# Mutating a nanobody against an archaeal Hsp90 activator homologue domain

The surface this nanobody covers is built mostly from beta strands, with valine, isoleucine and tyrosine side chains lying among glutamates and lysines. It belongs to the Activator of Hsp90 ATPase homologue 1/2-like C-terminal domain-containing protein from Candidatus Lokiarchaeota archaeon. All structures and binding outcomes here are computed, not measured.

Target sequence, possibly one domain of the protein: MPKIAGNIKIETNPEKIYNILTDGEQTVKWNPIVNEITVLEEHKYLLKSTIGDMTINKIESVKDVYIKWRMEQSDLHSMGYILEEKLPISKVELWVEFEDKKFKKQFKEAANLTLEGLKKYIDYIEAGGNILEYKKQ

Starting nanobody sequence: DVQLVESGGGLVQPGGSLRLSCAASESSSLDLVMAWYRQGPGEQRELVAVILRNGKPYYADSVKGRFTISRDNAKNMVYLLMSNLRPEDTAVYYCNRLGESPWGQGTQVTVSS

Predicted starting complex, target first:
């Protein structure tokens, strides 16, 4: 199964990043590829996104280290975040598995936009920004 | 492409101990975030332990206090020391980079009296 990965460095601790990532409903606030989110069940959501509509479900996690999502109704199969602390920053890796390798470039670009969006959101919070006023770009 | 070989499995009595080893091919480095997974009969593969590049470990609740993951970067090795083994620990154990898809053959651990 084809796989891509990207990474980014964020000036915060892994606990803050993990708490944002594990809150699937919050994703629409910071992730530029997500247009709408609907809660289906605990840890299960319907996303409308720039790369298609899909159902996502959190299937595995290790607090402050790792979260894995399973996607359905999409060429995306699964994705995960790996967090490593390297004071004063955290390294965030996003990996994605998908069915058809012809989408590799598209999904790599979406993964990079997701990581950049996460960093912008967290940097805004760390600078004292009001989350209720945040506008993702 | 990282090629990994798991070893050290075997048959052991309940309460016993085993140490599993994970070696990379000569051309690969294990200076990565590494993990051990296991898959029991008729079960899905599950995460058992994670070790960060700096050596910090994390464990699934089911093995916490009984298993120890470690790494020796000079030898390019990752280990899983399993103590106080139980029949429910019976599984094929795999090492991998955390989130990497290709799986090796694994090493069988069987806990039985």
């Amino acid at each position: 199964m084809p796989k891509i990965a990207g990474n980014i460095k964020i000036e915060t601790n892994p606990e803050k990043i993990y708490n944002i990532l594990t809150d699937g409903e919050q994703t629409v606030k910071w992730n530029p590829i997500v247009n709408e989110i609907t809660v289906l069940e605990e840890h299960k959501y319907l996303l409308k996104s720039t790369i298609g509509d899909m159902t996502i479900n959190k299937i595995e996690s290790v607090k402050d280290v790792y979260i894995k999502w399973r996607m359905e109704q999409s060429d995306l199969h699964s994705m995960g975040y790996i967090l490593e602390e390297k004071l004063p920053i955290s390294k965030v890796e996003l990996w994605v598995e998908f069915e058809d390798k012809k989408f590799k470039k598209q999904f790599k670009e979406a993964a990079n936009l997701t990581l950049e969006g996460l960093k912008k959101y967290i940097d805004y919070i760390e600078a004292g920004g009001n989350i209720l006023e945040y506008k993702k770009q | 492409d990282v090629q990994l070989v798991e070893s050290g499995g075997g048959l052991v009595q309940p309460g016993g101990s085993l140490r599993l080893s994970c070696a990379a091919s000569e051309s690969s480095s294990l200076d990565l975030v590494m993990a051990w997974y296991r898959q029991g009969p008729g079960e899905q593969r599950e995460l058992v332990a994670v070790i960060l590049r700096n050596g910090k470990p994390y464990y699934a609740d089911s093995v916490k206090g009984r298993f120890t993951i470690s790494r020796d970067n000079a030898k390019n090795m990752v280990y899983l020391l399993m103590s106080n083994l139980r029949p429910e620990d019976t599984a094929v154990y795999y090492c991998n980079r955390l989130g990497e898809s290709p799986w090796g053959q694994g090493t069988q651990v069987t806990v039985s009296s």

Residues are numbered sequentially along each chain, without an antibody scheme. The binder's three variable loops are CDR1, CDR2 and CDR3. Each trial is built on and compared with the baseline, the best design so far.

## 1. Gly99 to Val

Mutating Gly99 to Val in CDR3 is predicted to be damaging. The glycine backbone hydrogen-bonds to the target's Lys3, whereas the variant cannot be placed on the target with confidence. A branched side chain may crowd the loop or restrict a backbone shape that glycine allows. The starting design remains the baseline.

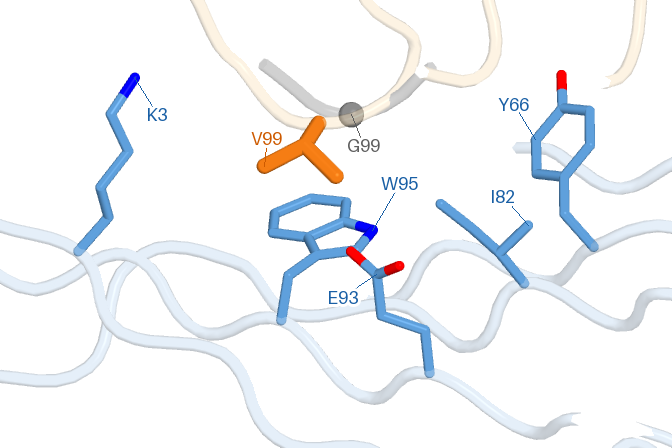
Gly99 to Val, with the old residue in gray, the new side chain in orange and target residues Lys3, Tyr66, Ile82, Glu93 and Trp95 in blue. Each close-up shows one of several predicted models, with close polar atoms joined by dashes; the description keeps to bonds found in a majority of the models.

## 2. Asn54 to Leu

Asn54 to Leu, in CDR2, comes out behind in the prediction. The asparagine only grazes the target's Glu85, and the variant has no reliable bound model. Leucine may be poorly suited beside a carboxylate, but so faint a contact explains little. Asn54 stays.

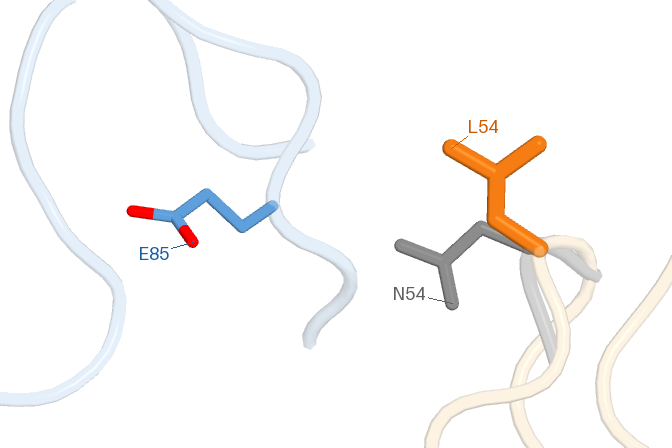
Asn54 to Leu near target Glu85, with the variant laid onto the baseline's pose.

## 3. Leu52 to Pro and Leu98 to Lys

Together, Leu52 to Pro in CDR2 and Leu98 to Lys in CDR3 underperform in silico. In the baseline, Leu52 rests against the target's Glu84, and Leu98 against its Tyr66 and Ile82. The variant's placement is uncertain. Proline could distort the backbone, and lysine brings charge to a hydrophobic patch, but the effects cannot be separated. Neither is kept.

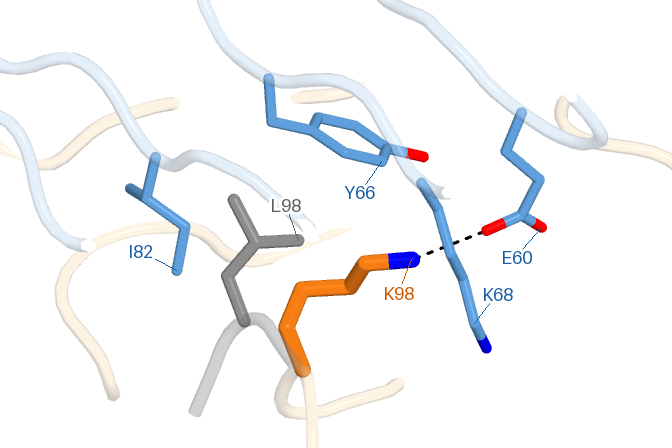
Leu98 to Lys with target Glu60, Tyr66, Lys68 and Ile82.

## 4. Leu98 to Gln

Changing Leu98 to Gln also puts the design behind in the prediction. No dependable pose emerges to show how it meets the target's Tyr66 and Ile82. Glutamine is close to leucine in size, so its polar amide is the likelier problem against these largely nonpolar partners. Leu98 remains.

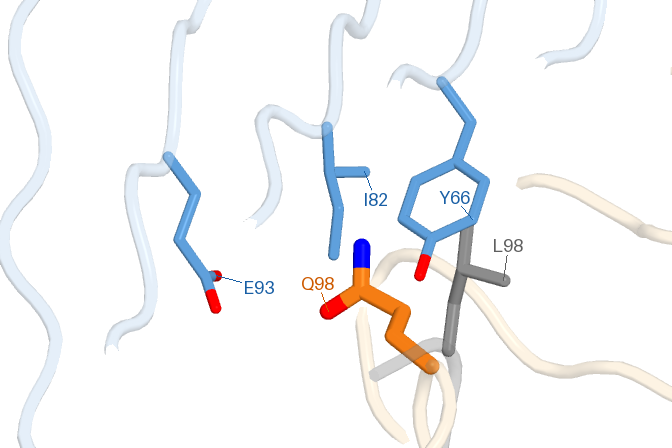
Leu98 to Gln, overlaid on the baseline's pose, with target Tyr66, Ile82 and Glu93.

## 5. Tyr58 to Trp

In CDR2, Tyr58 to Trp is predicted to be damaging. The tyrosine lies against the target's Val62 and Val65, while the tryptophan variant finds no convincing arrangement. Its larger ring system may not fit over the valines, and the baseline is unchanged.

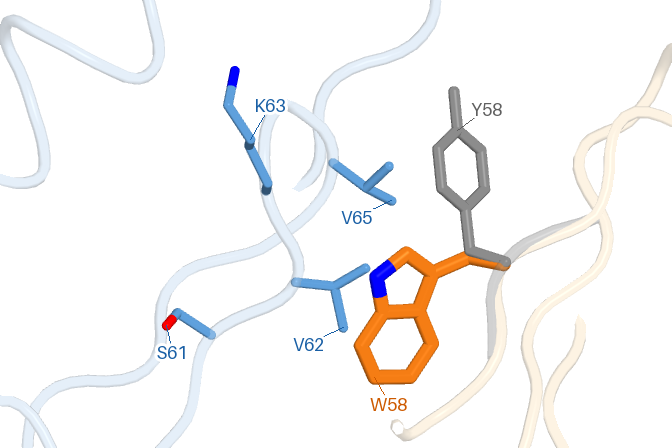
Tyr58 to Trp, overlaid on the baseline's pose, with target Ser61, Val62, Lys63 and Val65.

## 6. Ser101 to Asn and Pro102 to Glu

The CDR3 pair Ser101 to Asn and Pro102 to Glu comes out far ahead in the prediction. Ser101 hydrogen-bonds to the target's Glu97. Asn101 keeps that partner, presses against it and also bonds to the target's Lys68 and Ser78. Pro102 has no lasting contact, and Glu102 just brushes the target's Met1. Elsewhere, the binder's Arg97 now sits near the target's like-charged Lys3.

The gain could come from the wider hydrogen-bond network, or from replacing a rigid proline with a flexible, charged residue. This trial cannot tell which. Both mutations enter the baseline.

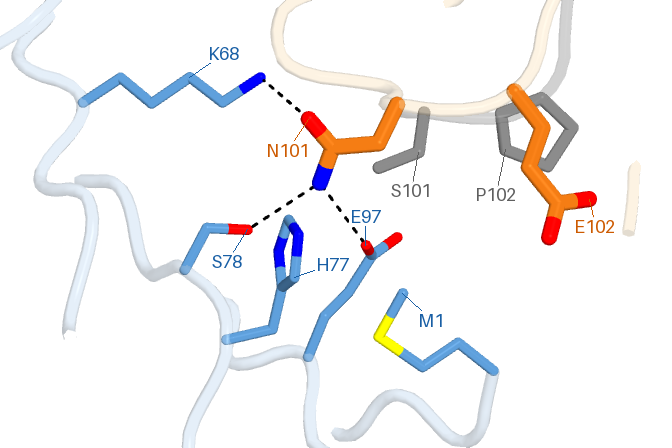
Ser101 to Asn and Pro102 to Glu, with the old binder laid onto the new pose beside target Met1, Lys68, His77, Ser78 and Glu97.

## 7. Tyr58 to Phe and Asn101 to Ala

Combining Tyr58 to Phe with Asn101 to Ala underperforms in silico. Phe58 still covers the target's Val62 and Val65, but Ala101 loses the hydrogen bonds to its Lys68, Ser78 and Glu97, and scarcely reaches Glu97. That loss is a plausible cause, although removing the tyrosine hydroxyl may also matter. Both mutations are dropped.

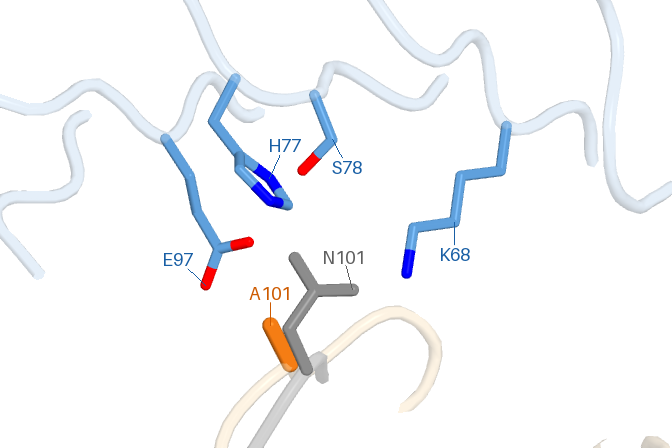
Asn101 to Ala with target Lys68, His77, Ser78 and Glu97.

## 8. Leu52 to Met and Gly99 to Thr

With Leu52 to Met and Gly99 to Thr, the design falls far behind in the prediction. In the baseline, Leu52 leans on the target's Glu84, and Gly99 now only skims its Tyr66, Lys68 and Trp95. The variant yields no trustworthy complex. Threonine branches like valine and may pose the same problem at position 99, though its effect is not isolated. The baseline stands.

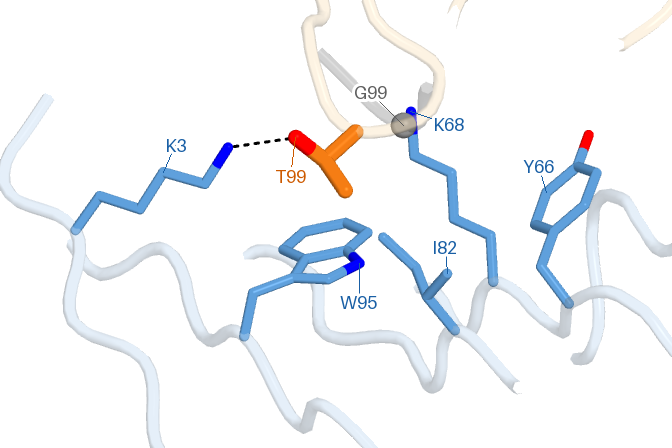
Gly99 to Thr with target Lys3, Tyr66, Lys68, Ile82 and Trp95.

## 9. Arg97 to His

Arg97 to His, in CDR3, is predicted to be damaging. Arginine forms a salt bridge with the target's Glu93, while the shorter, mostly neutral histidine makes no consistent contact. Losing the bridge seems to outweigh any relief from repulsion by the target's Lys3. Arg97 is retained.

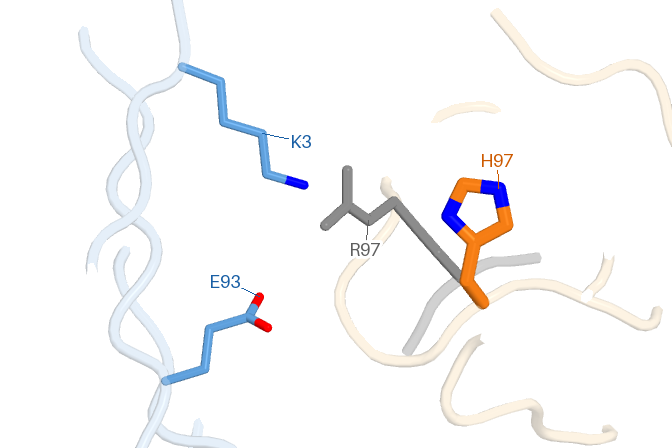
Arg97 to His with target Lys3 and Glu93.

## 10. Leu98 to Val and Glu100 to Asp

Leu98 to Val with Glu100 to Asp underperforms by a wide margin in silico. Leu98 contacts the target's Tyr66 and Ile82, and Glu100 forms a salt bridge with its Lys3 while lying near its like-charged Glu97. With both CDR3 side chains shortened, the binding pose is uncertain. Either might fall short of its partners, and the pair is discarded.

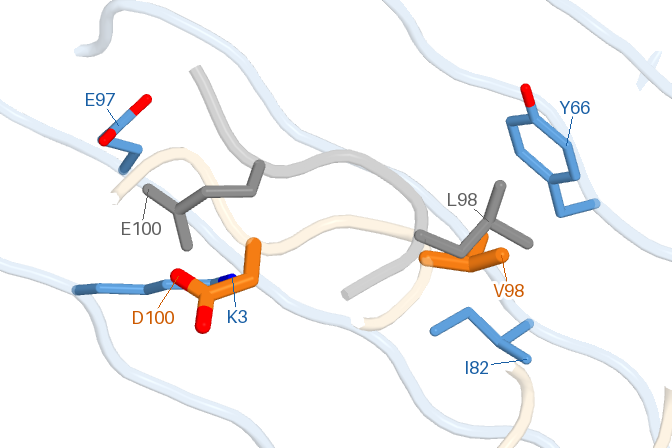
Leu98 to Val and Glu100 to Asp with target Lys3, Tyr66, Ile82 and Glu97.

## 11. Tyr58 to Ser

The prediction places Tyr58 to Ser behind the baseline. Serine hardly reaches the target's Val62 and Val65. The binder's framework residue Tyr37 also loses its hydrogen bond and packing with the target's Glu60, suggesting that the ring at position 58 helps seat other parts of the interface. Tyr58 stays.

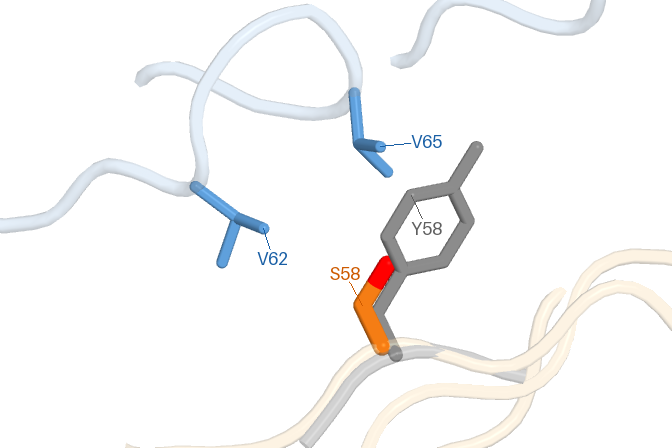
Tyr58 to Ser with target Val62 and Val65.

## 12. Glu100 to Asp

On its own, Glu100 to Asp outperforms the baseline in silico and is carried forward. Aspartate keeps the salt bridge to the target's Lys3 and remains near its Glu97, so the contacts do not explain the gain. The result does clarify trial 10: that loss points to Val98, alone or in combination with Asp100. A pair can conceal a useful mutation.

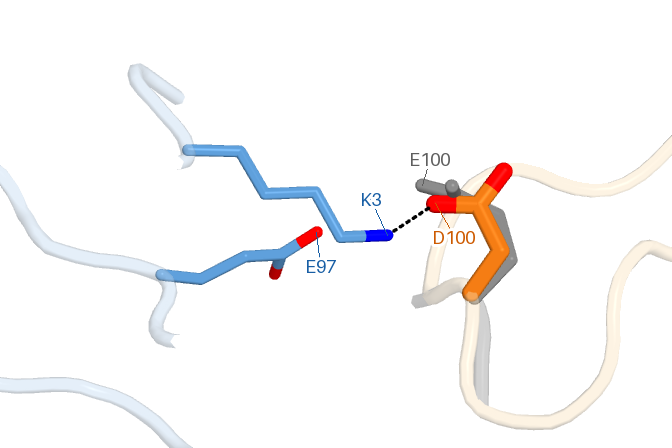
Glu100 to Asp with target Lys3 and Glu97.

## 13. Asn101 to Ser

Asn101 to Ser, which restores the starting residue, is predicted to be highly advantageous and joins the baseline. Serine gives up the bond to the target's Ser78 and the packing against its Glu97. It keeps hydrogen bonds to the target's Lys68 and Glu97, and adds a backbone hydrogen bond with Glu97. The binder's Glu102 now bonds to the backbone of the target's Met1.

The smaller side chain may let the loop settle more favorably. This hints that Glu102 drove the gain in trial 6, although position 100 has changed since then.

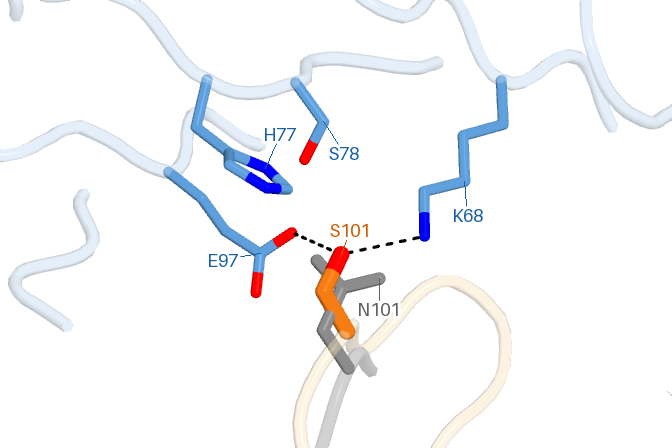
Asn101 to Ser with target Lys68, His77, Ser78 and Glu97.

## 14. Leu52 to Phe

Leu52 to Phe comes out behind in the prediction. The ring keeps contact with the target's Glu84 and also reaches its Val65, but the binder's Arg53 no longer rests against Glu84. The added bulk may disturb this neighbor, so a new contact need not be a net gain. Leu52 remains.

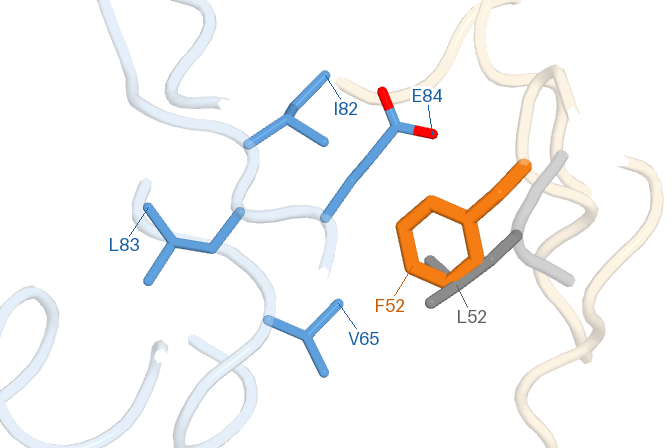
Leu52 to Phe with target Val65, Ile82, Leu83 and Glu84.

## 15. Leu98 to Tyr

Mutating Leu98 to Tyr is predicted to be severely damaging. Leucine fits against the target's Tyr66 and Ile82, whereas the variant cannot be positioned reliably. Taken with the lysine, glutamine and valine variants, this suggests a site sensitive to both shape and polarity. The baseline keeps leucine.

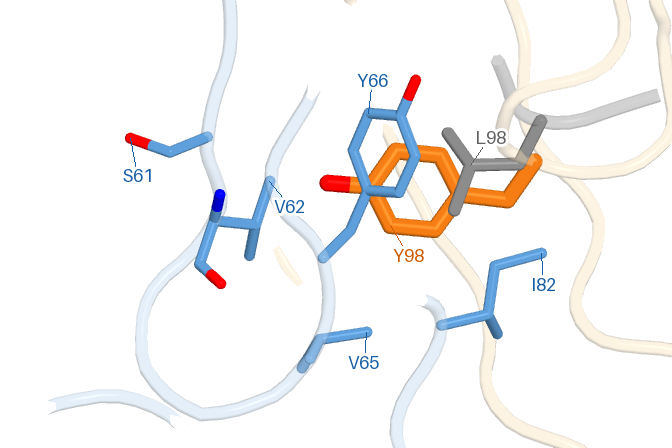
Leu98 to Tyr with target Ser61, Val62, Val65, Tyr66 and Ile82.

## 16. Tyr58 to Thr

Tyr58 to Thr underperforms in silico and is set aside. Threonine holds on to the target's Val62 but loses the packing against its Val65. It is probably too short to span the valines as a six-membered ring does.

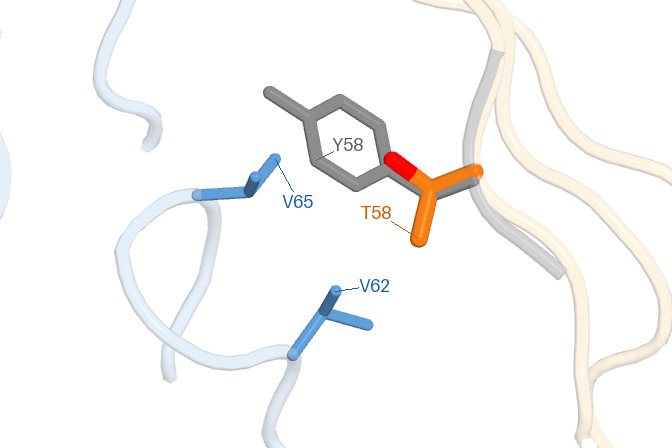
Tyr58 to Thr with target Val62 and Val65.

## 17. Leu52 to Met

Leu52 to Met is predicted to be tolerated, coming out about level with the baseline, which stays as it is. The side chain trades the target's Glu84 for its Val65, and the binder's Arg53 loses its backbone hydrogen bond with Glu84. These changes may roughly cancel. Thr99 therefore looks the likelier cause of the loss in trial 8, though that trial had a different baseline.

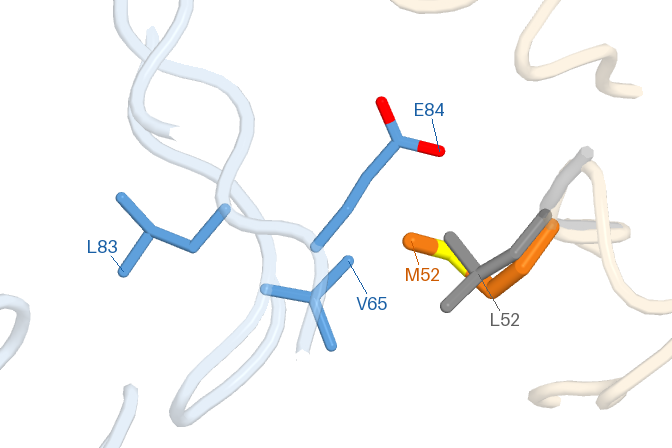
Leu52 to Met with target Val65, Leu83 and Glu84.

## What this target wants from a binder

The best design comes from trial 13 and is far ahead of the start in the prediction. Its only net mutations are Glu100 to Asp and Pro102 to Glu, and its interface is modelled with confidence.

Final sequence: DVQLVESGGGLVQPGGSLRLSCAASESSSLDLVMAWYRQGPGEQRELVAVILRNGKPYYADSVKGRFTISRDNAKNMVYLLMSNLRPEDTAVYYCNRLGDSEWGQGTQVTVSS

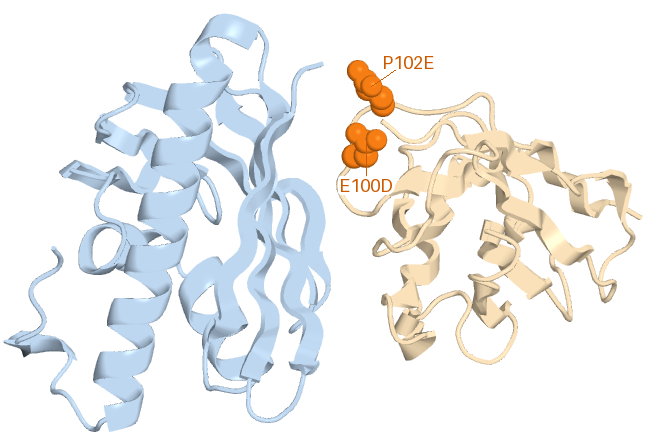
The final complex, with the target in pale blue, the binder in pale orange and the changed side chains, Asp100 and Glu102, as orange spheres.

The predictions favor closely fitted hydrophobic side chains: leucine at binder position 98 against the target's Tyr66 and Ile82, and tyrosine at 58 across its Val62 and Val65. Position 52 accepts leucine or methionine. Val33, Tyr37 and Arg53 of the binder are never varied, but also form part of the modelled interface. Val33 meets the target's Ile82 and Glu84, Tyr37 bonds to its Glu60, and Arg53 forms salt bridges with its Glu84 and Glu93.

Along the rest of CDR3, the predictions favor small or polar residues. Gly99 offers its backbone to the target's Lys68, Asp100 pairs with its Lys3, Ser101 bonds to its Lys68 and Glu97, and Glu102 reaches its Met1 backbone. Arginine is preferred to histidine at binder position 97, although its salt bridge is absent from the final model.

On the binder, the predictions argue against branched residues at 99, polar, smaller or aromatic replacements at 98, small residues or tryptophan at 58, phenylalanine at 52 and leucine at 54. Proline at 52 and alanine at 101 also look unfavorable, though each is tested only alongside another mutation.